Designing a minibinder against a Pseudomonas DUF4387 protein

The site on this DUF4387 domain-containing protein from Pseudomonas posed a problem of mixed chemistry. A strand offered backbone hydrogen bonds, while basic, acidic and nonpolar side chains lay close together beside it. A binder had to cover this surface while compensating any polar groups that it cut off from water. All structures and binding effects described here were computed by a predictive model, and none was measured.

Target sequence: MTQLSELCSLIRSKNAGPFMLTFDLMFTSAEHYQRARRTQPITRELIARIYRQKEEDITLVYHDEAQAIKISFPRPVFQGELNDSDCYGGQQYVPLMSIMVAE

Starting binder, 91 residues: SRRYFEVASSPGEVSLPFVIVLSRRIEQLLNAGTSAEKVAEVFAFDVDEDLEDVAERLERAIEAAKEYRSPEAKRAVKVLERLLAAWRASQ

Computed backbone of the complex, before any changes:
């Protein structure tokens, strides 16, 4: 078992317009990407639990050519609203870093 | 190799760490003889919508990366310029 952040060369989150939050996970190698592709540590169900979203609202892409994963869903708090502790969406990736990836 | 964990910029802004990391994959694909159109889809990975003007987006990323003098940024520029040339030739 290895933490997801240890297999990635980049993890980021960003706003995709005012209503969507997007996450990009870029892997360090083809081997690390294929490990994540095979073991599927990231699922719509898991993301729905972590971010309190409906599975149907989650776009999850394992992109073989980019050796990357993209996750998108509606932002739970609009940018600039009272409860928006991260108005740029950048720090929302932290819960993803410690997801465990099987061999 | 350097790993990046970053606060995202505003939508549409060029992220240099992302461009550097993505350019490494783009270079591998170009060296393998992958068509410019398929490689452009990898570059479009950063955009949440259909890429309407690949050349314009590449030019913006190249221009932004040229503002940096690091070896990684310089390599990314060369790779993106190579993709841009291949894309234009395929039009």
């Amino acid at each position: 078992m290895t933490q997801l952040s240890e297999l990635c060369s980049l993890i980021r989150s960003k706003n995709a317009g005012p209503f969507m939050l997007t996450f990009d996970l870029m892997f360090t190698s083809a081997e690390h990407y294929q490990r994540a592709r095979r073991t599927q540590p990231i699922t719509r169900e898991l993301i729905a639990r972590i971010y309190r979203q409906k599975e149907e609202d989650i776009t999850l892409v394992y992109h073989d050519e980019a050796q990357a994963i993209k996750i998108s869903f509606p932002r739970p708090v609009f940018q600039g609203e009272l409860n928006d502790s991260d108005c740029y969406g950048g720090q929302q990736y932290v819960p993803l870093m410690s997801i465990m990836v099987a061999e | 190799s350097r790993r990046y964990f970053e606060v995202a910029s505003s939508p549409g802004e060029v992220s240099l760490p992302f461009v550097i990391v993505l350019s490494r994959r783009i270079e591998q694909l170009l060296n393998a003889g992958t068509s410019a159109e398929k490689v452009a889809e990898v570059f479009a990975f950063d955009v949440d919508e259909d890429l309407e003007d690949v050349a314009e987006r590449l030019e913006r990323a190249i221009e932004a990366a040229k503002e940096y003098r690091s070896p990684e940024a310089k390599r990314a520029v060369k790779v993106l310029e190579r993709l841009l040339a291949a894309w234009r030739a395929s039009q």

In the starting model, the binder's first strand, Y4 to A8, paired with target residues S9 to S13. Its first helix lay across target L10, R12 and M26 and reached E65 to Q67. Its second helix and the following loop met target K14, D24, H63, A66 and K70. Each mutation below was made in the binder, on the best design so far, and was judged against that design.

1. E41D, in the second helix, left predicted affinity about the same and was not kept. The glutamate had only grazed target H63, and the shorter aspartate made no lasting contact, although binder K38 came to rest against target E65. Shortening so peripheral a side chain while preserving its charge apparently mattered little.

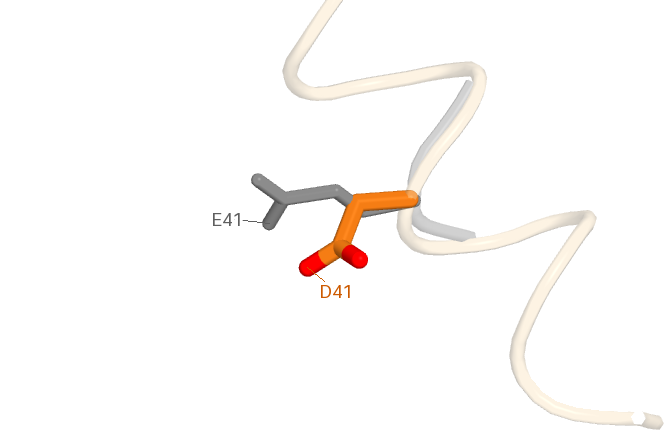
The E41D site, with no target residue near enough to draw; close-ups show the old side chain in gray, the new one in orange and target residues in blue. Throughout, dashed lines are the polar contacts of just the one model drawn; a bond that most other predictions lack is treated as absent in the text.

2. With D46I, also in the second helix, the modelled interface improved greatly, and this became the best design so far. The aspartate had formed salt bridges with target R12 and K14 but sat close to the like charge of target D24. Isoleucine instead lay against target M26 and A66, with its backbone hydrogen-bonded to target K70. Nonpolar packing and relief from repulsion at this position probably outweighed the lost salt bridges, as well as the lost backbone bond between binder A8 and target S13.

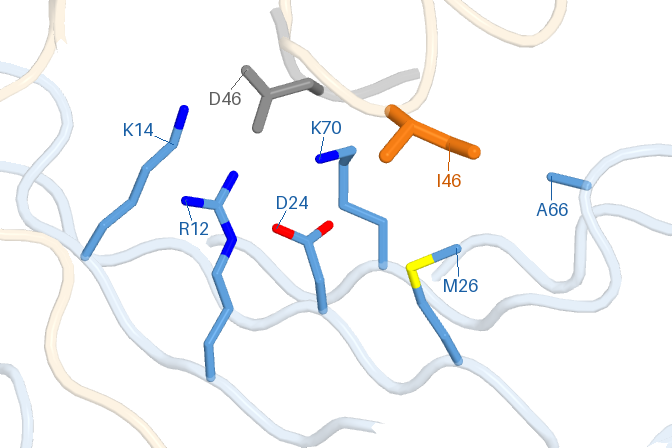
D46I among target R12, K14, D24, M26, A66 and K70.

3. F45Y, made on the design now carrying D46I, was predicted to bind worse and was dropped. From the second helix, phenylalanine had contacted target V61, H63, A66 and K70, whereas tyrosine retained only H63 and K70. The added hydroxyl may have prevented the ring from settling against the nonpolar part of this patch.

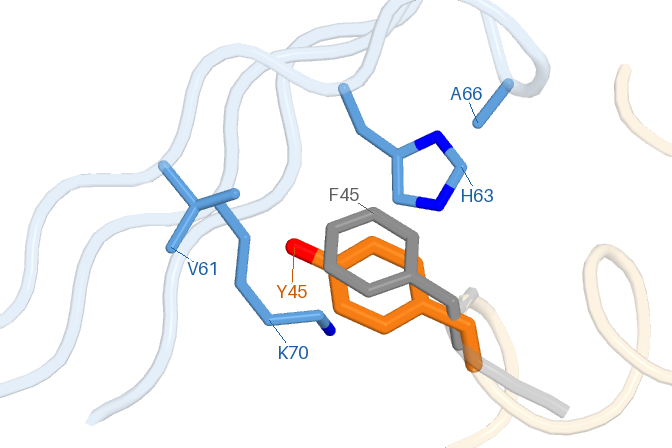
F45Y beside target V61, H63, A66 and K70.

4. R3L, in the loop before the first strand, made no clear difference by the score and was set aside. Arginine had hydrogen-bonded to the backbone of target S5 and touched target E6 and S9. Leucine lay along target S5, C8, S9 and L10, so a polar contact seems to have been traded for packing of similar value.

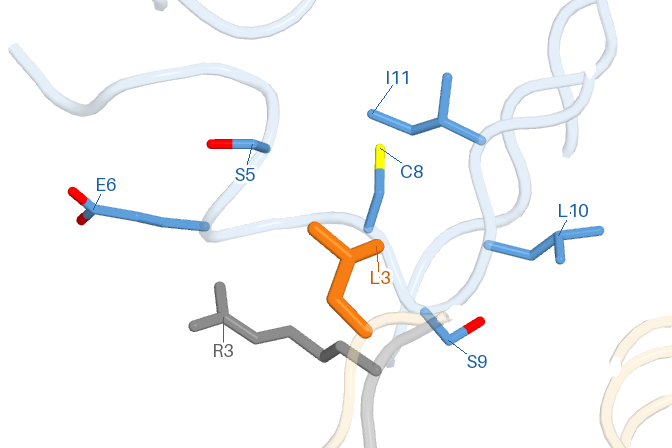
R3L with target S5, E6 and C8 to I11.

5. After Y4R, in the first strand, the design was about as likely to bind, by the model, and Y4 stayed. Tyrosine had rested on target L10 while its backbone paired with target S9 and I11. Arginine kept the I11 pairing and bonded to the backbone of target S5, which perhaps offset what was lost.

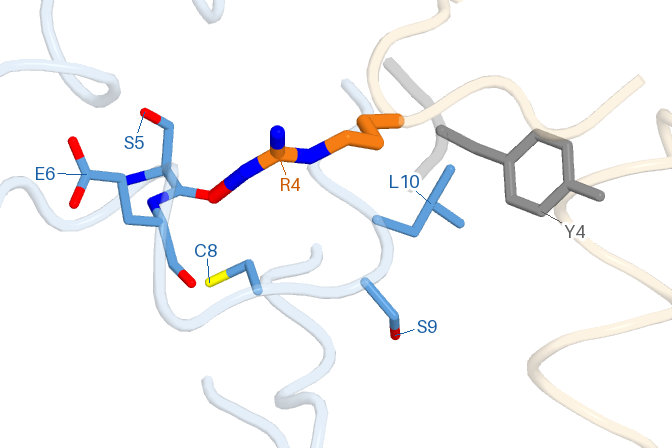
Y4R near target S5, E6, C8, S9 and L10.

6. E6L, further along that strand, lowered predicted affinity and was discarded. The binder's glutamate had lain against target L10 and R12 and shared backbone hydrogen bonding with target I11. Leucine only brushed these residues and target Y93. Losing the backbone pairing suggested that the side chain helped to hold this part of the strand in place.

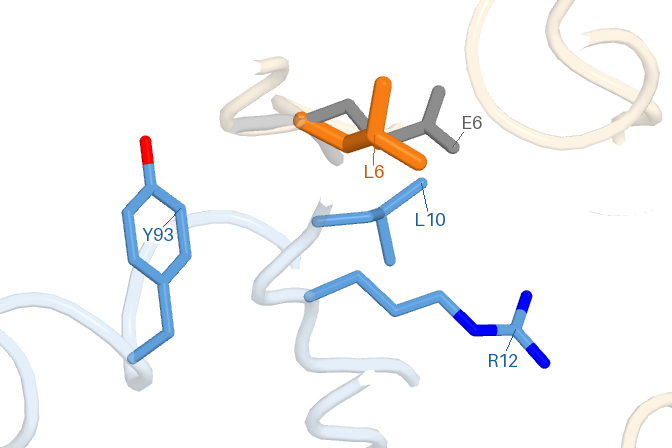
E6L with target L10, R12 and Y93.

7. The design with Q28H, in the first helix, was far inferior by the score and went no further. Glutamine had made only glancing contact with target Q67, and histidine had no stable partner. Elsewhere, binder R25 gained a hydrogen bond to target Q67 and binder P11 met target Y88. These contacts did not explain so large a decline.

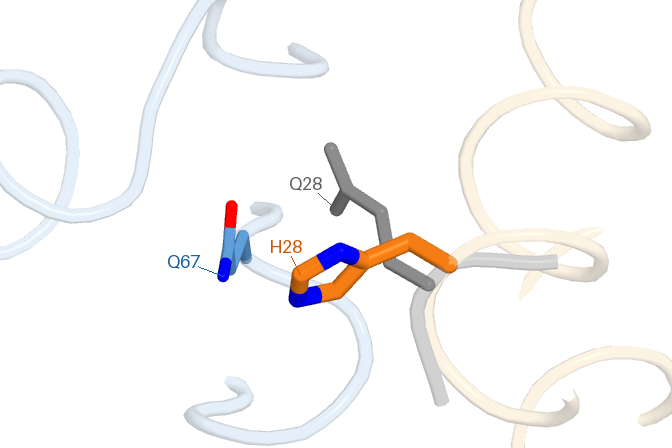
Q28H next to target Q67.

8. F45Q left the modelled interface about as good as before, and F45 was retained. Glutamine gave up the ring's contacts with target V61, A66 and K70 but stayed against target H63 and hydrogen-bonded to it. Binder E6 and A8 also gained backbone pairing with target S13. The new polar contacts plausibly made up for the reduced packing.

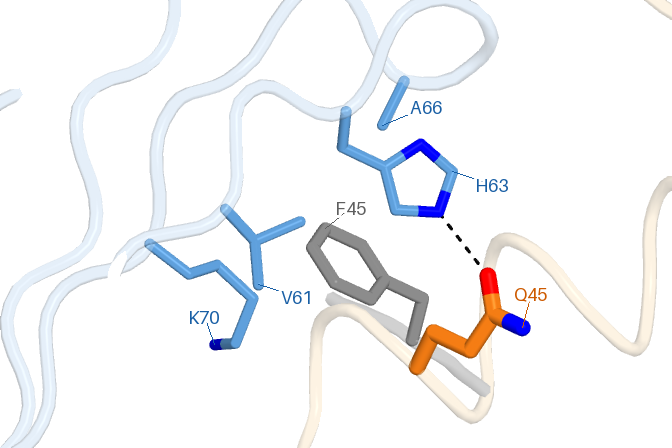
F45Q facing target V61, H63, A66 and K70.

9. With V42F, in the second helix, the modelled interface deteriorated sharply, and the mutation was rejected. Valine had fitted against target E65 and A66, while phenylalanine contacted target M26 and A66. Binder R25, F45 and I46 all lost their packing against A66, suggesting that the large ring crowded its neighbours off a shared surface.

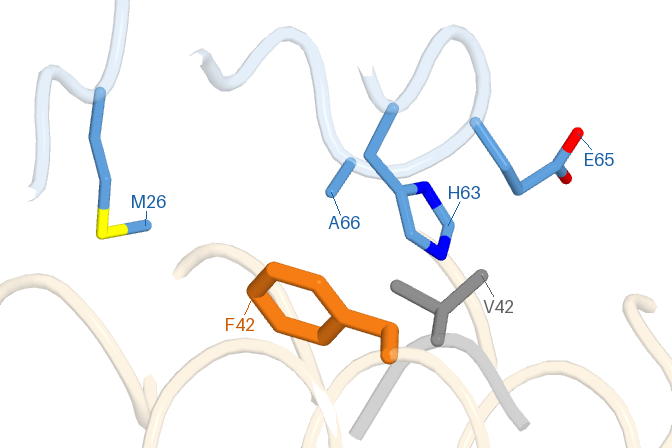
V42F among target M26, H63, E65 and A66.

10. Predicted affinity hardly moved with F5M, in the first strand, which was not adopted. Methionine preserved the phenylalanine's contacts with target S5, I11 and M97, though not the one with target Y93. A flexible nonpolar side chain appeared to serve this largely hydrophobic patch about as well as an aromatic ring.

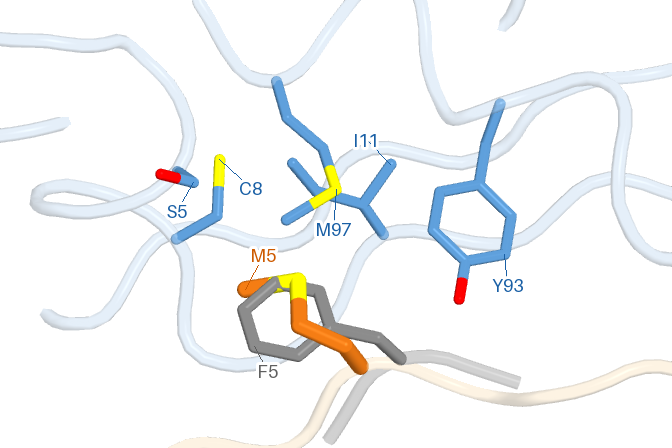
F5M with target S5, C8, I11, Y93 and M97.

11. F45L made the design less likely to bind, by the model, and was dropped. Of the ring's partners, leucine kept only target H63, and binder I46 lost touch with target M26. Glutamine had given up the same packing, but leucine's side chain could offer no hydrogen bond in return, which may account for the difference.

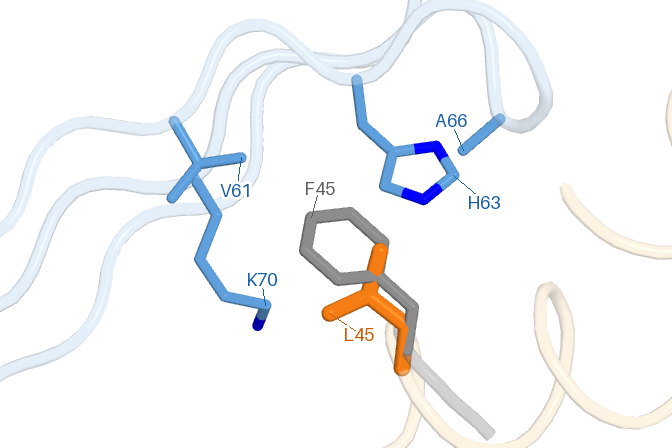
F45L beside target V61, H63, A66 and K70.

12. F45E was predicted to bind about as well as the best design so far, which remained in place. Like glutamine, glutamate replaced the ring's broad packing with contact and a hydrogen bond at target H63. Binder E6 also gained a salt bridge to target R12. The result supported the idea that a polar partner for H63 could stand in for phenylalanine.

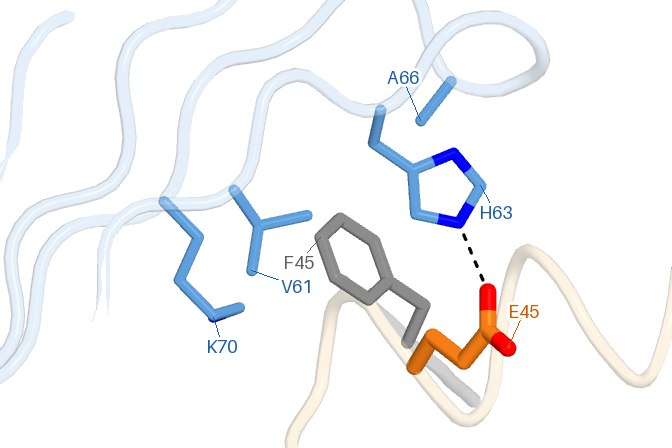
F45E with target V61, H63, A66 and K70.

13. R25S, in the first helix, was inferior by the score and was not kept. Arginine had reached the backbone of target E65 with a hydrogen bond while lying along target A66 and Q67. Serine merely skimmed target M26 and A66, and was presumably too short to span the gap.

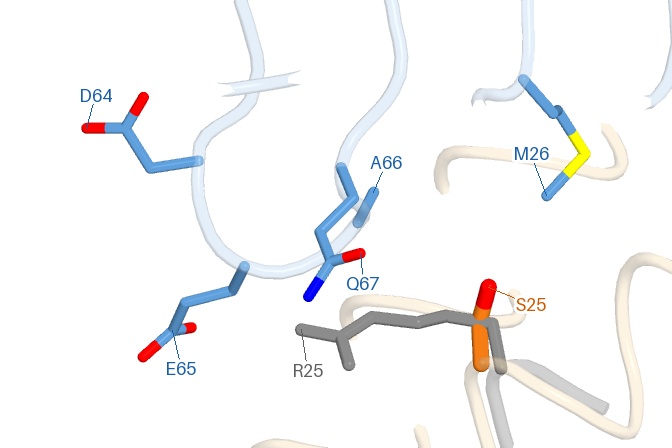
R25S near target M26 and D64 to Q67.

14. I46K brought no real change in predicted affinity, so isoleucine stayed. Lysine kept the contact with target M26, lost that with target A66 and formed a salt bridge with target D24. Both isoleucine and lysine offer a hydrocarbon surface to M26 without placing a negative charge beside D24, a likely reason why both suited a position where aspartate had fared poorly.

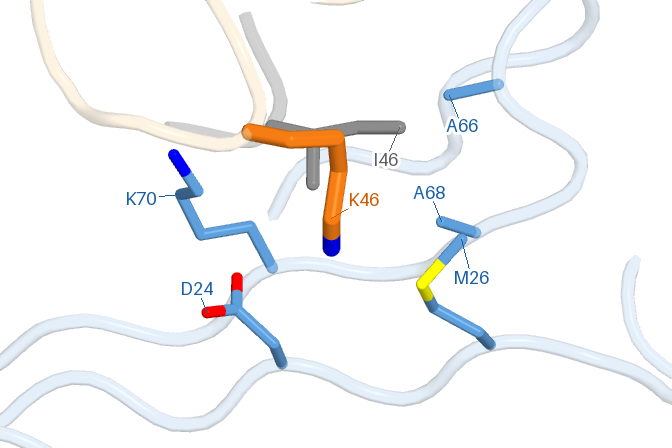
I46K among target D24, M26, A66, A68 and K70.

15. The modelled interface deteriorated with E6W, which was discarded. Tryptophan lay against target Y93 and gave up the glutamate's contacts with target L10, I11 and R12. Binder Y4 also lost its backbone pairing with I11, and binder F5 lost its packing against I11 and Y93. As with leucine, a hydrophobic replacement seemed to unsettle the strand.

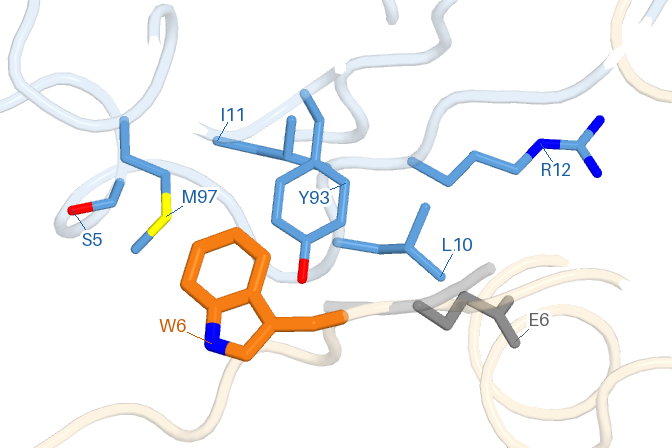
E6W with target S5, L10, I11, R12, Y93 and M97.

16. D48L, in the loop after the second helix, was predicted to bind far worse and was rejected. The aspartate had formed salt bridges with target K14 and K70, despite lying near target D24, whereas leucine found no steady partner. Unlike at binder position 46, removing the acid brought no packing from its replacement, so the loss of charge pairing probably went uncompensated.

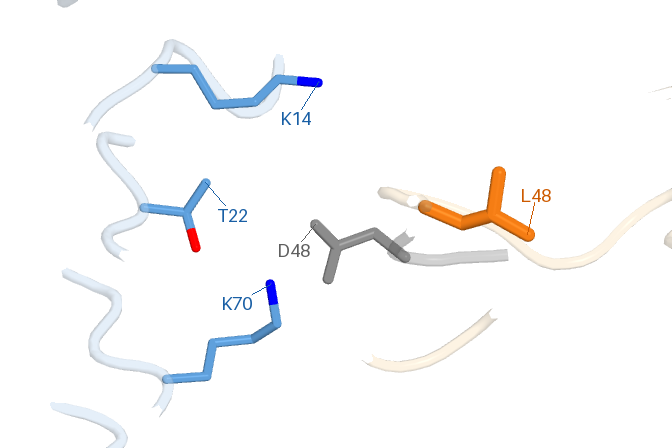
D48L near target K14, T22 and K70.

17. Predicted affinity was lower with L29A, in the first helix, and leucine was retained. Both residues made only marginal contact with target E65. However, binder R25 moved its hydrogen bond from the backbone of target E65 to that of target F27, while binder V42 and F45 parted from target A66 and V61, respectively. The leucine may have acted indirectly, by positioning its neighbours.

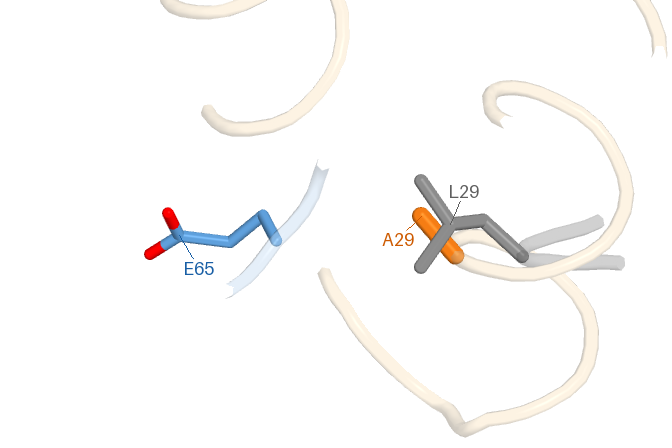
L29A next to target E65.

18. V7N, in the first strand, was predicted to bind better and joined D46I in the best design so far. Valine had simply rested against target G90. Asparagine kept that contact and added hydrogen bonds to target S13 and the G90 backbone. On either side, binder E6 and A8 paired with the S13 backbone, and that glutamate formed a salt bridge with target R12. Because these flanking contacts had also appeared in designs that did not improve, the asparagine's own bonds probably contributed to the gain.

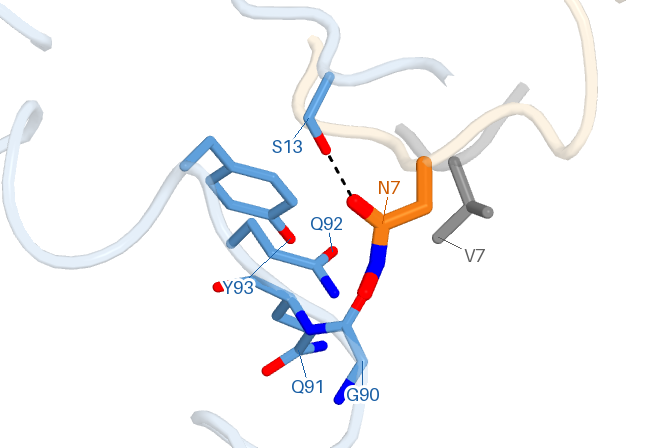
V7N with target S13 and G90 to Y93.

19. P11A, in the loop after the first strand, was level with D46I+V7N by the score and was not kept. Proline had lain against target K14, N15 and A16. Alanine retained the K14 contact and made a backbone hydrogen bond with N15. Unlike proline, alanine has a backbone NH to donate, and the new bond may have balanced the lost packing.

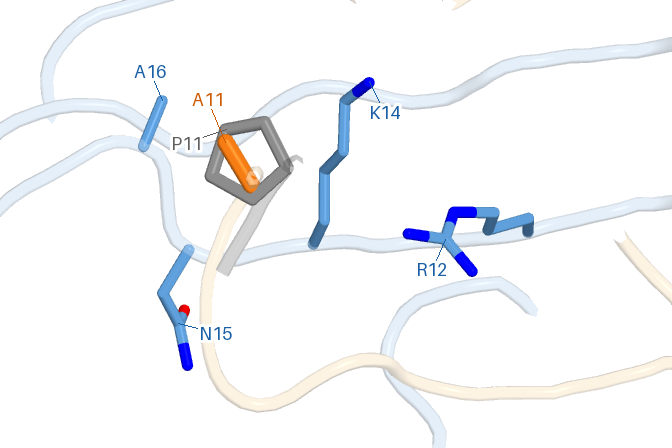
P11A beside target R12, K14, N15 and A16.

The best design overall was D46I+V7N. It was predicted to bind far better than the starting binder, and its interface was modelled with confidence.

Final sequence: SRRYFENASSPGEVSLPFVIVLSRRIEQLLNAGTSAEKVAEVFAFIVDEDLEDVAERLERAIEAAKEYRSPEAKRAVKVLERLLAAWRASQ

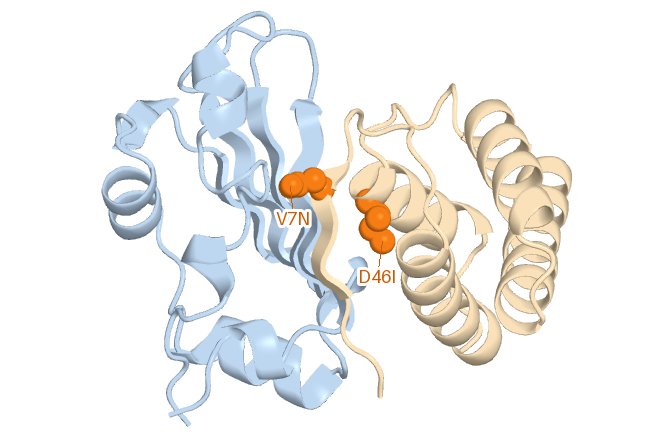
The whole final complex, with the target in pale blue, the binder in pale orange and the side chains changed by D46I+V7N as orange spheres.

Against this target, the predictions favored a binder strand paired with target S9 to S13 and supported by suitable side chains. These were phenylalanine or methionine at binder position 5 for target I11 and M97, glutamate at 6 beside target R12, and asparagine at 7 to bond with target S13 and G90. Binder positions 3, 4, 11 and 41 each tolerated the one alternative tried.

Across the rest of the site, the predictions favored a long arginine at binder position 25 and a compact valine at 42, both against target A66. Binder position 45 accepted phenylalanine for broad packing, or glutamine or glutamate to bond with target H63. Position 46 suited isoleucine or lysine against target M26, and position 48 an aspartate paired with target K14 and K70.

The binder changes to avoid, by the model, were hydrophobic replacements for E6 or D48, a bulky ring at 42, tyrosine or leucine at 45, and shortening of R25 or L29. Histidine at 28 was also strongly disfavored, for no evident reason. Acidic residues had to be judged by their surroundings: aspartate formed salt bridges at both 46 and 48, yet the predictions favored keeping it only at 48.